Changes to an antibody Fv against a DUF2188 domain-containing protein

The target is a DUF2188 domain-containing protein from Nonomuraea dietziae: MAGQANSRDVVQRPDGSWAVTRPDGERALFTAETQAEAVKRASELLQRDGGGELRVHGTDGKVRDQRTIAPGNDPVPPKG

The starting Fv, with heavy (HC) and light (LC) chains each numbered sequentially: VH: EVQLQQSGAELVRPGALVKLSCKASGFTFTNAGMHWVKQRPEQGLEWIGWIEPKFGETIYDPRFRGKASITADTSSNTAYLQLSSLTSEDAAVYYCATGGYDGDDALSYWGQGTTLTVSA VL: DIQMTQSPSSLFASLGGKVTITCKASQDIKNELAWFQHKPGKGPRLLIHYASRLHPGIPSRFSGSGSGRDYSFSISNLEPEDIATYYCLQYLNKDTFGGGTKLEIK

Predicted starting complex, target first:
Amino acid sequence: MAGQANSRDVVQRPDGSWAVTRPDGERALFTAETQAEAVKRASELLQRDGGGELRVHGTDGKVRDQRTIAPGNDPVPPKG
Amino acid sequence: EVQLQQSGAELVRPGALVKLSCKASGFTFTNAGMHWVKQRPEQGLEWIGWIEPKFGETIYDPRFRGKASITADTSSNTAYLQLSSLTSEDAAVYYCATGGYDGDDALSYWGQGTTLTVSA
Amino acid sequence: DIQMTQSPSSLFASLGGKVTITCKASQDIKNELAWFQHKPGKGPRLLIHYASRLHPGIPSRFSGSGSGRDYSFSISNLEPEDIATYYCLQYLNKDTFGGGTKLEIK
Repeated sequence: MAGQANSRDVVQRPDGSWAVTRPDGERALFTAETQAEAVKRASELLQRDGGGELRVHGTDGKVRDQRTIAPGNDPVPPKG
Repeated sequence: EVQLQQSGAELVRPGALVKLSCKASGFTFTNAGMHWVKQRPEQGLEWIGWIEPKFGETIYDPRFRGKASITADTSSNTAYLQLSSLTSEDAAVYYCATGGYDGDDALSYWGQGTTLTVSA
Repeated sequence: DIQMTQSPSSLFASLGGKVTITCKASQDIKNELAWFQHKPGKGPRLLIHYASRLHPGIPSRFSGSGSGRDYSFSISNLEPEDIATYYCLQYLNKDTFGGGTKLEIK
């Protein structure tokens, strides 16, 4: 869906860990030790939430990768 | 499975301090934030604040600044809500909540609640 | 801070019927809105997140819609178990619950 406001940013925190954030949100949705884990989680959240834009920031804070995530077909898995 | 187990009911006196606990299991504690929510019958649900357990970063609703202090202990996977200078307005049921792996914006998991009674 | 105005504060409805509850935000909250069911003696139950996404395990007779500042939540084919208080929650900035809607079924 063109014009979706739904987006997630993956940014590095000062201690070197990585956070998944919303553009206007004050708090991290998820934090991880690696960029790869944060990107994977951000993608999963976007799929569950109807798709949208994933922006990955470099250590300098600039957007280095942006991709469109399609909506997922499966519901969020049951709690184990 | 994901569980949030809260500490038991508390009966305290006005002016006292209380510390409520919320022990998490079934997900990696440091991956998601923990929320605290106050429930009174006539006032409904009120969001108190949030903590990011790994870094200790907190955000509070302004109505609870100076009243509430949220902390977390990653060695025990436990979040705490401390309430100070207790009055009858603090008598309520207090819940902890988290999204776990569902993300912090999908508060999927709630503790059972802790009843706080404040008696003269 | 973002204010949430939830309407109505109470509702009476019939089994098998449909009800609609609304929440209006004081500013655009970009679909960062959830709906919860709360029954006495239990913790709140997440029904819908991101304005319209049904949480796993929630019956499809629950639905949500809206955008910007204006959001709606509906329950169709009302059942006795739906007697509860319902809350919206904005989570864009410093989470704010709506005032709640007490649903009674006659």

All structures and outcomes here are computed predictions, and none has been confirmed by experiment.

Where does HC p.Tyr109Ser + LC p.Leu92Phe belong: predicted stronger binder, weaker binder, or no change?

Prediction: Weaker binder. HC Tyr109 in CDR-H3 has no consistent target contact, and LC Leu92 in CDR-L3 only grazes target Arg22, Asp24 and Gly25. The mutant cannot be placed reliably on the target, and these sparse contacts do not explain why. The starting design stays.

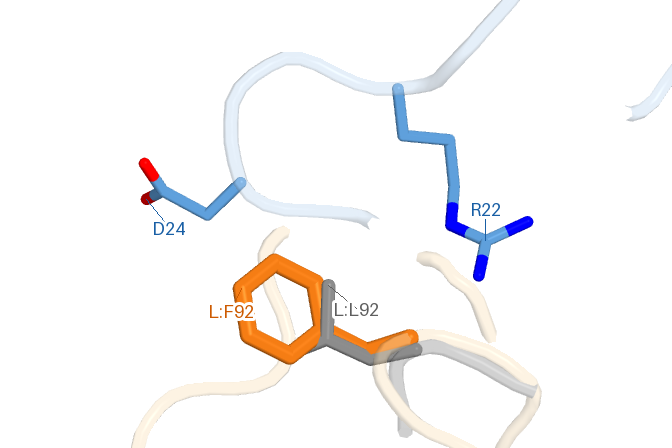
LC p.Leu92Phe, with the old side chain gray, the new one orange, and target Arg22 and Asp24 blue. Throughout, dashed lines are the polar contacts of just the one model drawn; the text counts only contacts that most of the models share.

With HC p.Asn31Lys + LC p.Lys94Tyr, would the binder be expected to hold the target more firmly?

Prediction: No, less firmly. HC Asn31 in CDR-H1 rests against target Phe30 and shares a backbone hydrogen bond with target Thr31, while LC Lys94 in CDR-L3 meets target Glu26. The mutant's placement is uncertain, and either change could be responsible. Neither is kept.

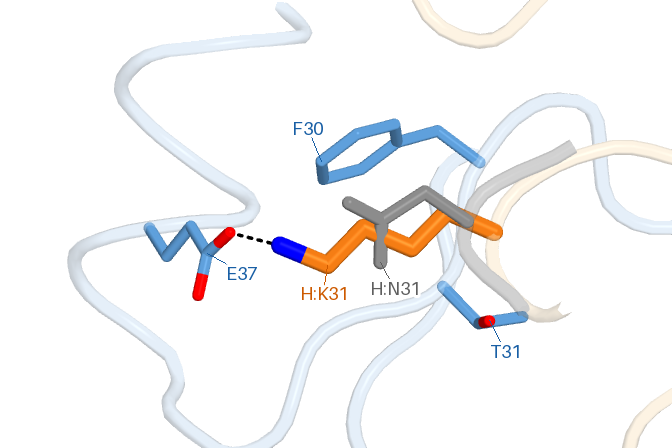
HC p.Asn31Lys beside target Phe30, Thr31 and Glu37.

How does HC p.Lys54Arg + LC p.Lys94Tyr alter the way the binder recognises the target?

Prediction: Recognition is essentially unchanged. In CDR-H2, HC Arg54 keeps lysine's salt bridge to target Glu33, adds hydrogen bonds to target Thr31 and touches target Ala32. However, LC Tyr94 only brushes target Glu26, and HC Ile59 loses that contact. Gains and losses may cancel, and the starting design remains.

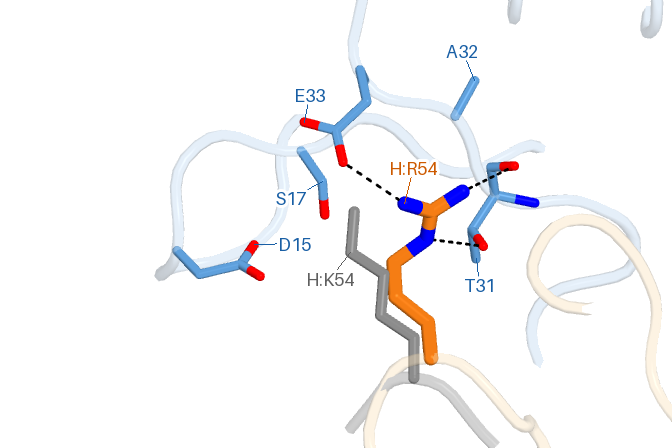
HC p.Lys54Arg among target Asp15, Ser17, Thr31, Ala32 and Glu33.

Is HC p.Trp50Tyr + LC p.Asn93Lys predicted to give a stronger binder, a weaker binder, or no change?

Prediction: Weaker binder. HC Trp50 in CDR-H2 lies against target Arg27, and LC Asn93 in CDR-L3 against target Glu26. A smaller ring may support the arginine less well, but no dependable structure emerges to check this. The pair is dropped.

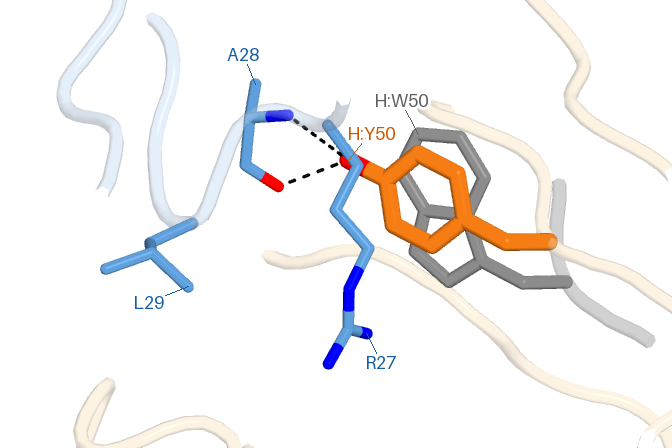
HC p.Trp50Tyr near target Arg27, Ala28 and Leu29.

Would HC p.Pro53Val + HC p.Lys54Glu make the modelled binder hold on more firmly?

Prediction: No, less firmly. In CDR-H2, HC Pro53 makes no lasting contact, whereas HC Lys54 pairs with target Glu33. Reversing the charge could cause repulsion, and losing proline could loosen the loop, though the mutant's position is unresolved. Both changes are discarded.

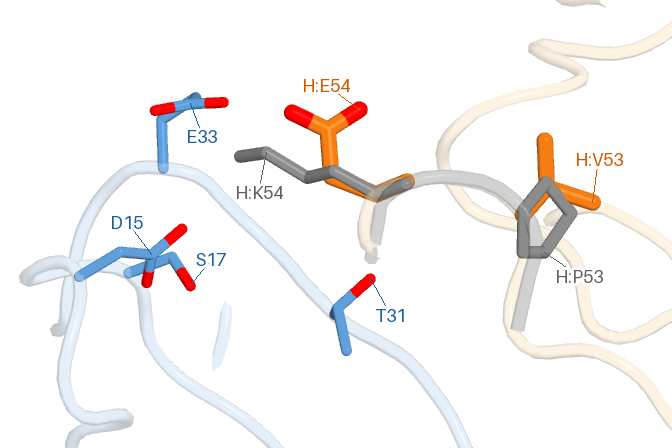
HC p.Pro53Val + HC p.Lys54Glu laid onto the earlier design's pose, with target Asp15, Ser17, Thr31 and Glu33.

What does HC p.Ile59Asn + LC p.Asp95Glu do to recognition?

Prediction: Recognition worsens. HC Ile59 in CDR-H2 touches target Glu26, and LC Asp95 in CDR-L3 forms a salt bridge with target Arg27. The new contacts cannot be read with confidence. Lost hydrophobic surface or an overlong acidic side chain might be the cause, and neither change stays.

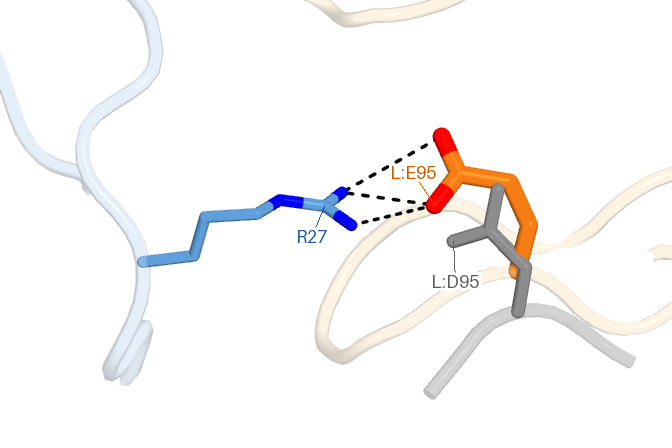
LC p.Asp95Glu beside target Arg27.

Which bin fits HC p.His35Asp: predicted stronger binder, weaker binder, or no change?

Prediction: Weaker binder. HC His35 in CDR-H1 only just reaches target Arg27. An acid near arginine looks attractive, yet the mutant settles into no clear arrangement. This position often supports heavy and light chain packing, which a charge might disturb. Histidine is retained.

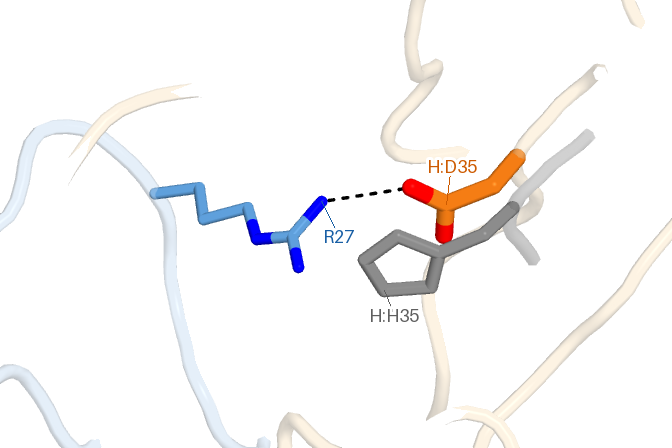
HC p.His35Asp near target Arg27.

Given HC p.Asn31Tyr + HC p.Phe55Asn, is the binder expected to grip more firmly?

Prediction: Yes, more firmly. HC Tyr31 preserves the contact with target Phe30 and the backbone bond to target Thr31. In CDR-H2, HC Asn55 largely gives up phenylalanine's packing against target Arg13 and Asp15, while HC Glu52 gains a salt bridge to that arginine. The smaller residue may make room for this pairing, but neither change is tested alone. This mutant becomes the best design so far.

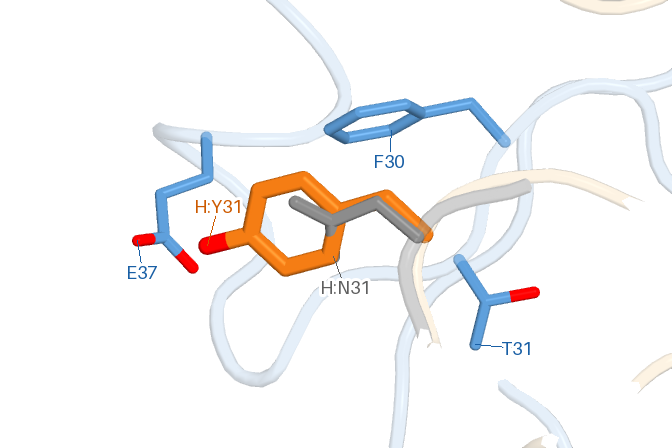
HC p.Asn31Tyr with target Phe30, Thr31 and Glu37.

How does recognition respond to HC p.Gly100Asn + LC p.Asp95Lys?

Prediction: Recognition worsens greatly. HC Gly100 in CDR-H3 skims target Arg41, and LC Asp95 pairs with target Arg27. No trustworthy complex results. Lysine would replace attraction with repulsion, and asparagine might crowd or strain the loop. The pair is set aside.

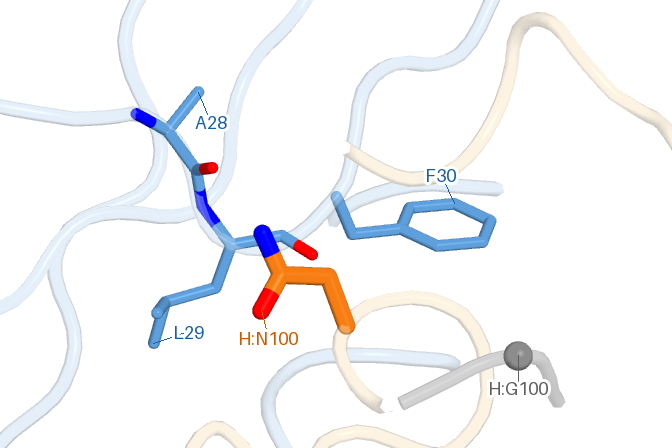
HC p.Gly100Asn laid onto the earlier design's pose, with target Ala28, Leu29 and Phe30.

Does LC p.Leu92Gln sort as a predicted stronger binder, a weaker binder, or no change?

Prediction: Stronger binder. LC Leu92 lightly touches target Pro23, Asp24 and Gly25, and glutamine brushes only the aspartate. Elsewhere, HC Tyr31 gains packing against target Thr31 and Ala32 and a hydrogen bond to the target Glu33 backbone, while HC Asp105 loses a salt bridge to target Arg22. A polar residue may suit this edge, although its own contacts do not explain the gain. The change is carried forward.

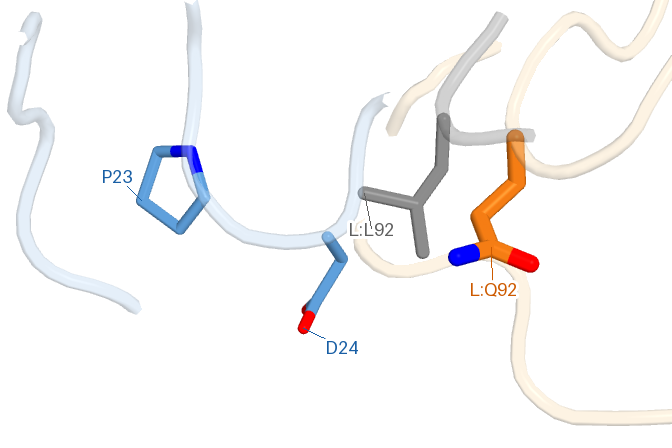
LC p.Leu92Gln beside target Pro23 and Asp24.

With HC p.Tyr101Asn + HC p.Ala106Lys, would the modelled hold be firmer?

Prediction: No, less firm. Both sites are in CDR-H3. HC Tyr101 leans on target Phe30 and bonds through its backbone to target Arg41, whereas asparagine scarcely reaches either. HC Lys106 presses against target Arg48, which alanine only grazes, bringing positive charges together. Lost packing and repulsion may both contribute, and the best design so far stands.

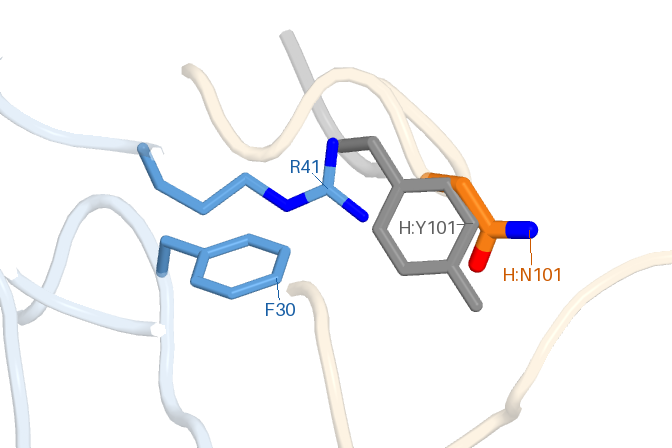
HC p.Tyr101Asn with target Phe30 and Arg41.

How does HC p.Tyr31Asp + LC p.Asn31Phe affect recognition?

Prediction: Recognition worsens sharply. HC Tyr31 lies along target Phe30 through Glu33 and hydrogen bonds to target Glu37. Aspartate keeps the target Phe30 contact and Thr31 backbone bond, but loses the rest and sets a negative charge near that Glu37. LC position 31, in CDR-L1, makes no steady contact in either form, so the HC change is the likelier cause, though it is not isolated. Neither is adopted.

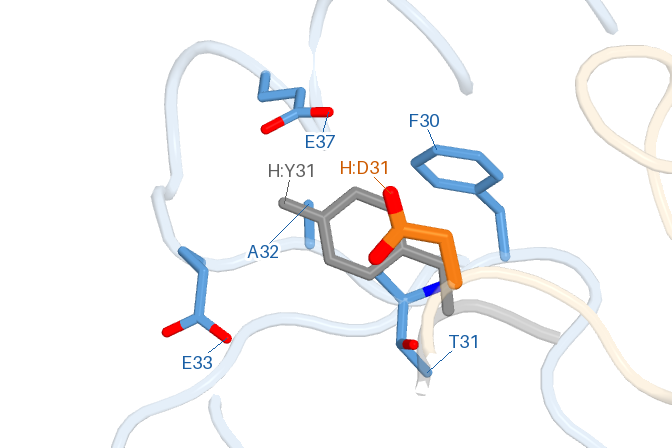
HC p.Tyr31Asp alongside target Phe30, Thr31, Ala32, Glu33 and Glu37.

Where does HC p.Ile59Trp + HC p.Asp102Asn fall: predicted stronger binder, weaker binder, or no change?

Prediction: Much weaker binder. HC Ile59 touches target Arg27, whereas tryptophan meets target Glu26. In CDR-H3, HC Asn102 trades aspartate's salt bridge to target Arg41 for hydrogen bonds and loses the backbone bond to target Arg48. HC Tyr31 also sheds contacts. Added bulk or lost charge may outweigh new salt bridges from HC Asp105 to target Arg22 and Arg27. The pair is dropped.

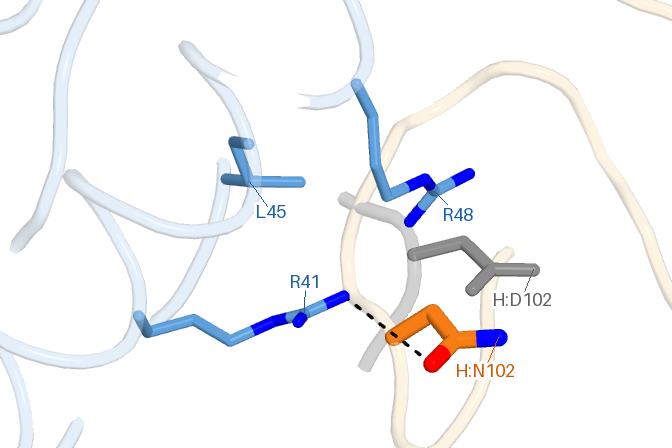
HC p.Asp102Asn near target Arg41, Leu45 and Arg48.

Would HC p.Lys54Arg + LC p.Arg53Lys be expected to secure the target more firmly?

Prediction: Yes, more firmly. In the best design so far, HC Lys54 hardly reaches the target. Arginine, longer and richer in hydrogen bond donors, forms a salt bridge with target Glu33, bonds to target Thr31 and nestles against target Ser17 and Ala32. In CDR-L2, LC Lys53 still touches target Asp49 but loses the bond to its backbone. HC Arg54 plausibly helps, yet its earlier neutral result suggests that the background or partner change matters. Both changes are kept.

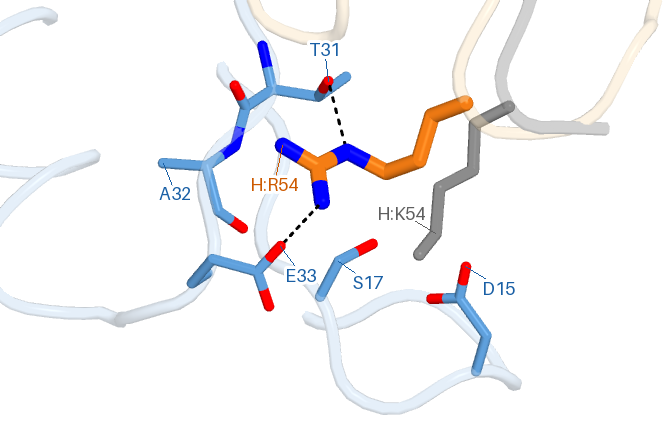
HC p.Lys54Arg with target Asp15, Ser17, Thr31, Ala32 and Glu33.

What happens to recognition with HC p.Thr30Arg + LC p.Lys30Tyr?

Prediction: Recognition worsens. HC Arg30 in CDR-H1 keeps the backbone bond to target Thr31 and adds a salt bridge to target Glu33. LC Tyr30 in CDR-L1 exchanges lysine's salt bridge to target Asp24 for contact with target Gly3. Elsewhere, CDR-H3 gains salt bridges while HC Tyr101 and LC Tyr50 lose hydrogen bonds. The losses apparently weigh more, and neither change stays.

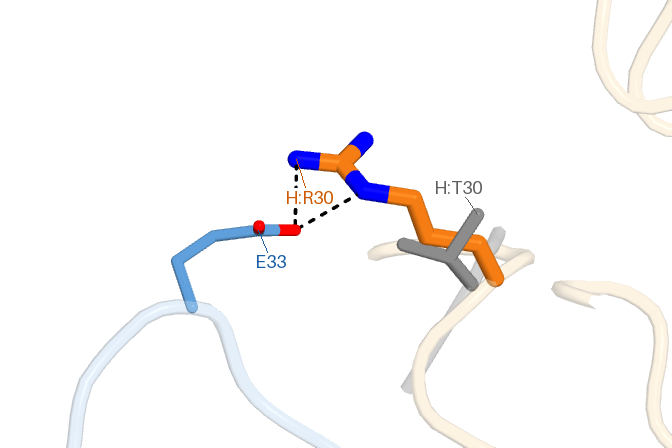
HC p.Thr30Arg beside target Glu33.

The overall best design carries HC p.Asn31Tyr + HC p.Lys54Arg + HC p.Phe55Asn + LC p.Arg53Lys + LC p.Leu92Gln. It is predicted to bind far better than the start, with moderate confidence in its modelled interface.

Its sequence is: VH: EVQLQQSGAELVRPGALVKLSCKASGFTFTYAGMHWVKQRPEQGLEWIGWIEPRNGETIYDPRFRGKASITADTSSNTAYLQLSSLTSEDAAVYYCATGGYDGDDALSYWGQGTTLTVSA VL: DIQMTQSPSSLFASLGGKVTITCKASQDIKNELAWFQHKPGKGPRLLIHYASKLHPGIPSRFSGSGSGRDYSFSISNLEPEDIATYYCLQYQNKDTFGGGTKLEIK

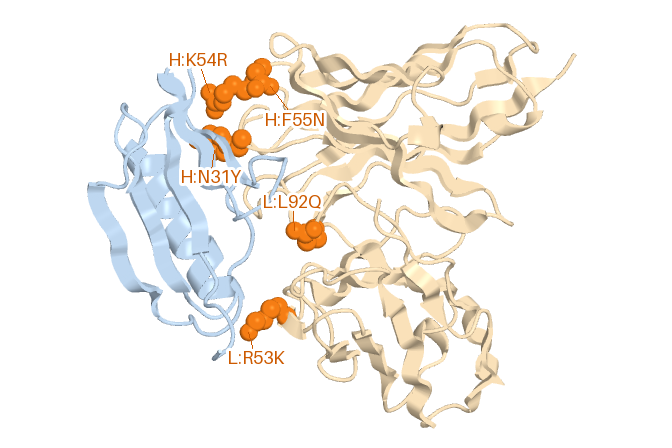
The final complex, with the target pale blue, the binder pale orange and side chains that differ from the start as orange spheres.

What, then, does this target want from a binder? Along target Phe30 to Glu33, the predictions favor large side chains that both pack and hydrogen bond. HC Tyr31 and HC Tyr101 cover the phenylalanine, and HC Arg54 reaches target Thr31 and Glu33. Target Arg27 is held by hydrophobic HC Trp50 and HC Ile59 together with acidic HC Asp104 and LC Asp95.

Elsewhere, the predictions favor complementary charges: HC Glu52 for target Arg13, HC Asp102 and HC Asp105 near target Arg41 and Arg48, LC Glu32 for target Arg22, and LC Lys30 for target Asp24. At the margins they prefer neutral polar residues, namely LC Gln92 and possibly HC Asn55.

The predictions argue against acids at HC 31, 35 and 54, lysine at HC 106, and replacing HC Ile59, HC Asp102 or LC Asp95. Only the LC Gln92 gain and the HC Asp35 loss come from single changes, so the other preferences remain inferences from paired changes and modelled contacts.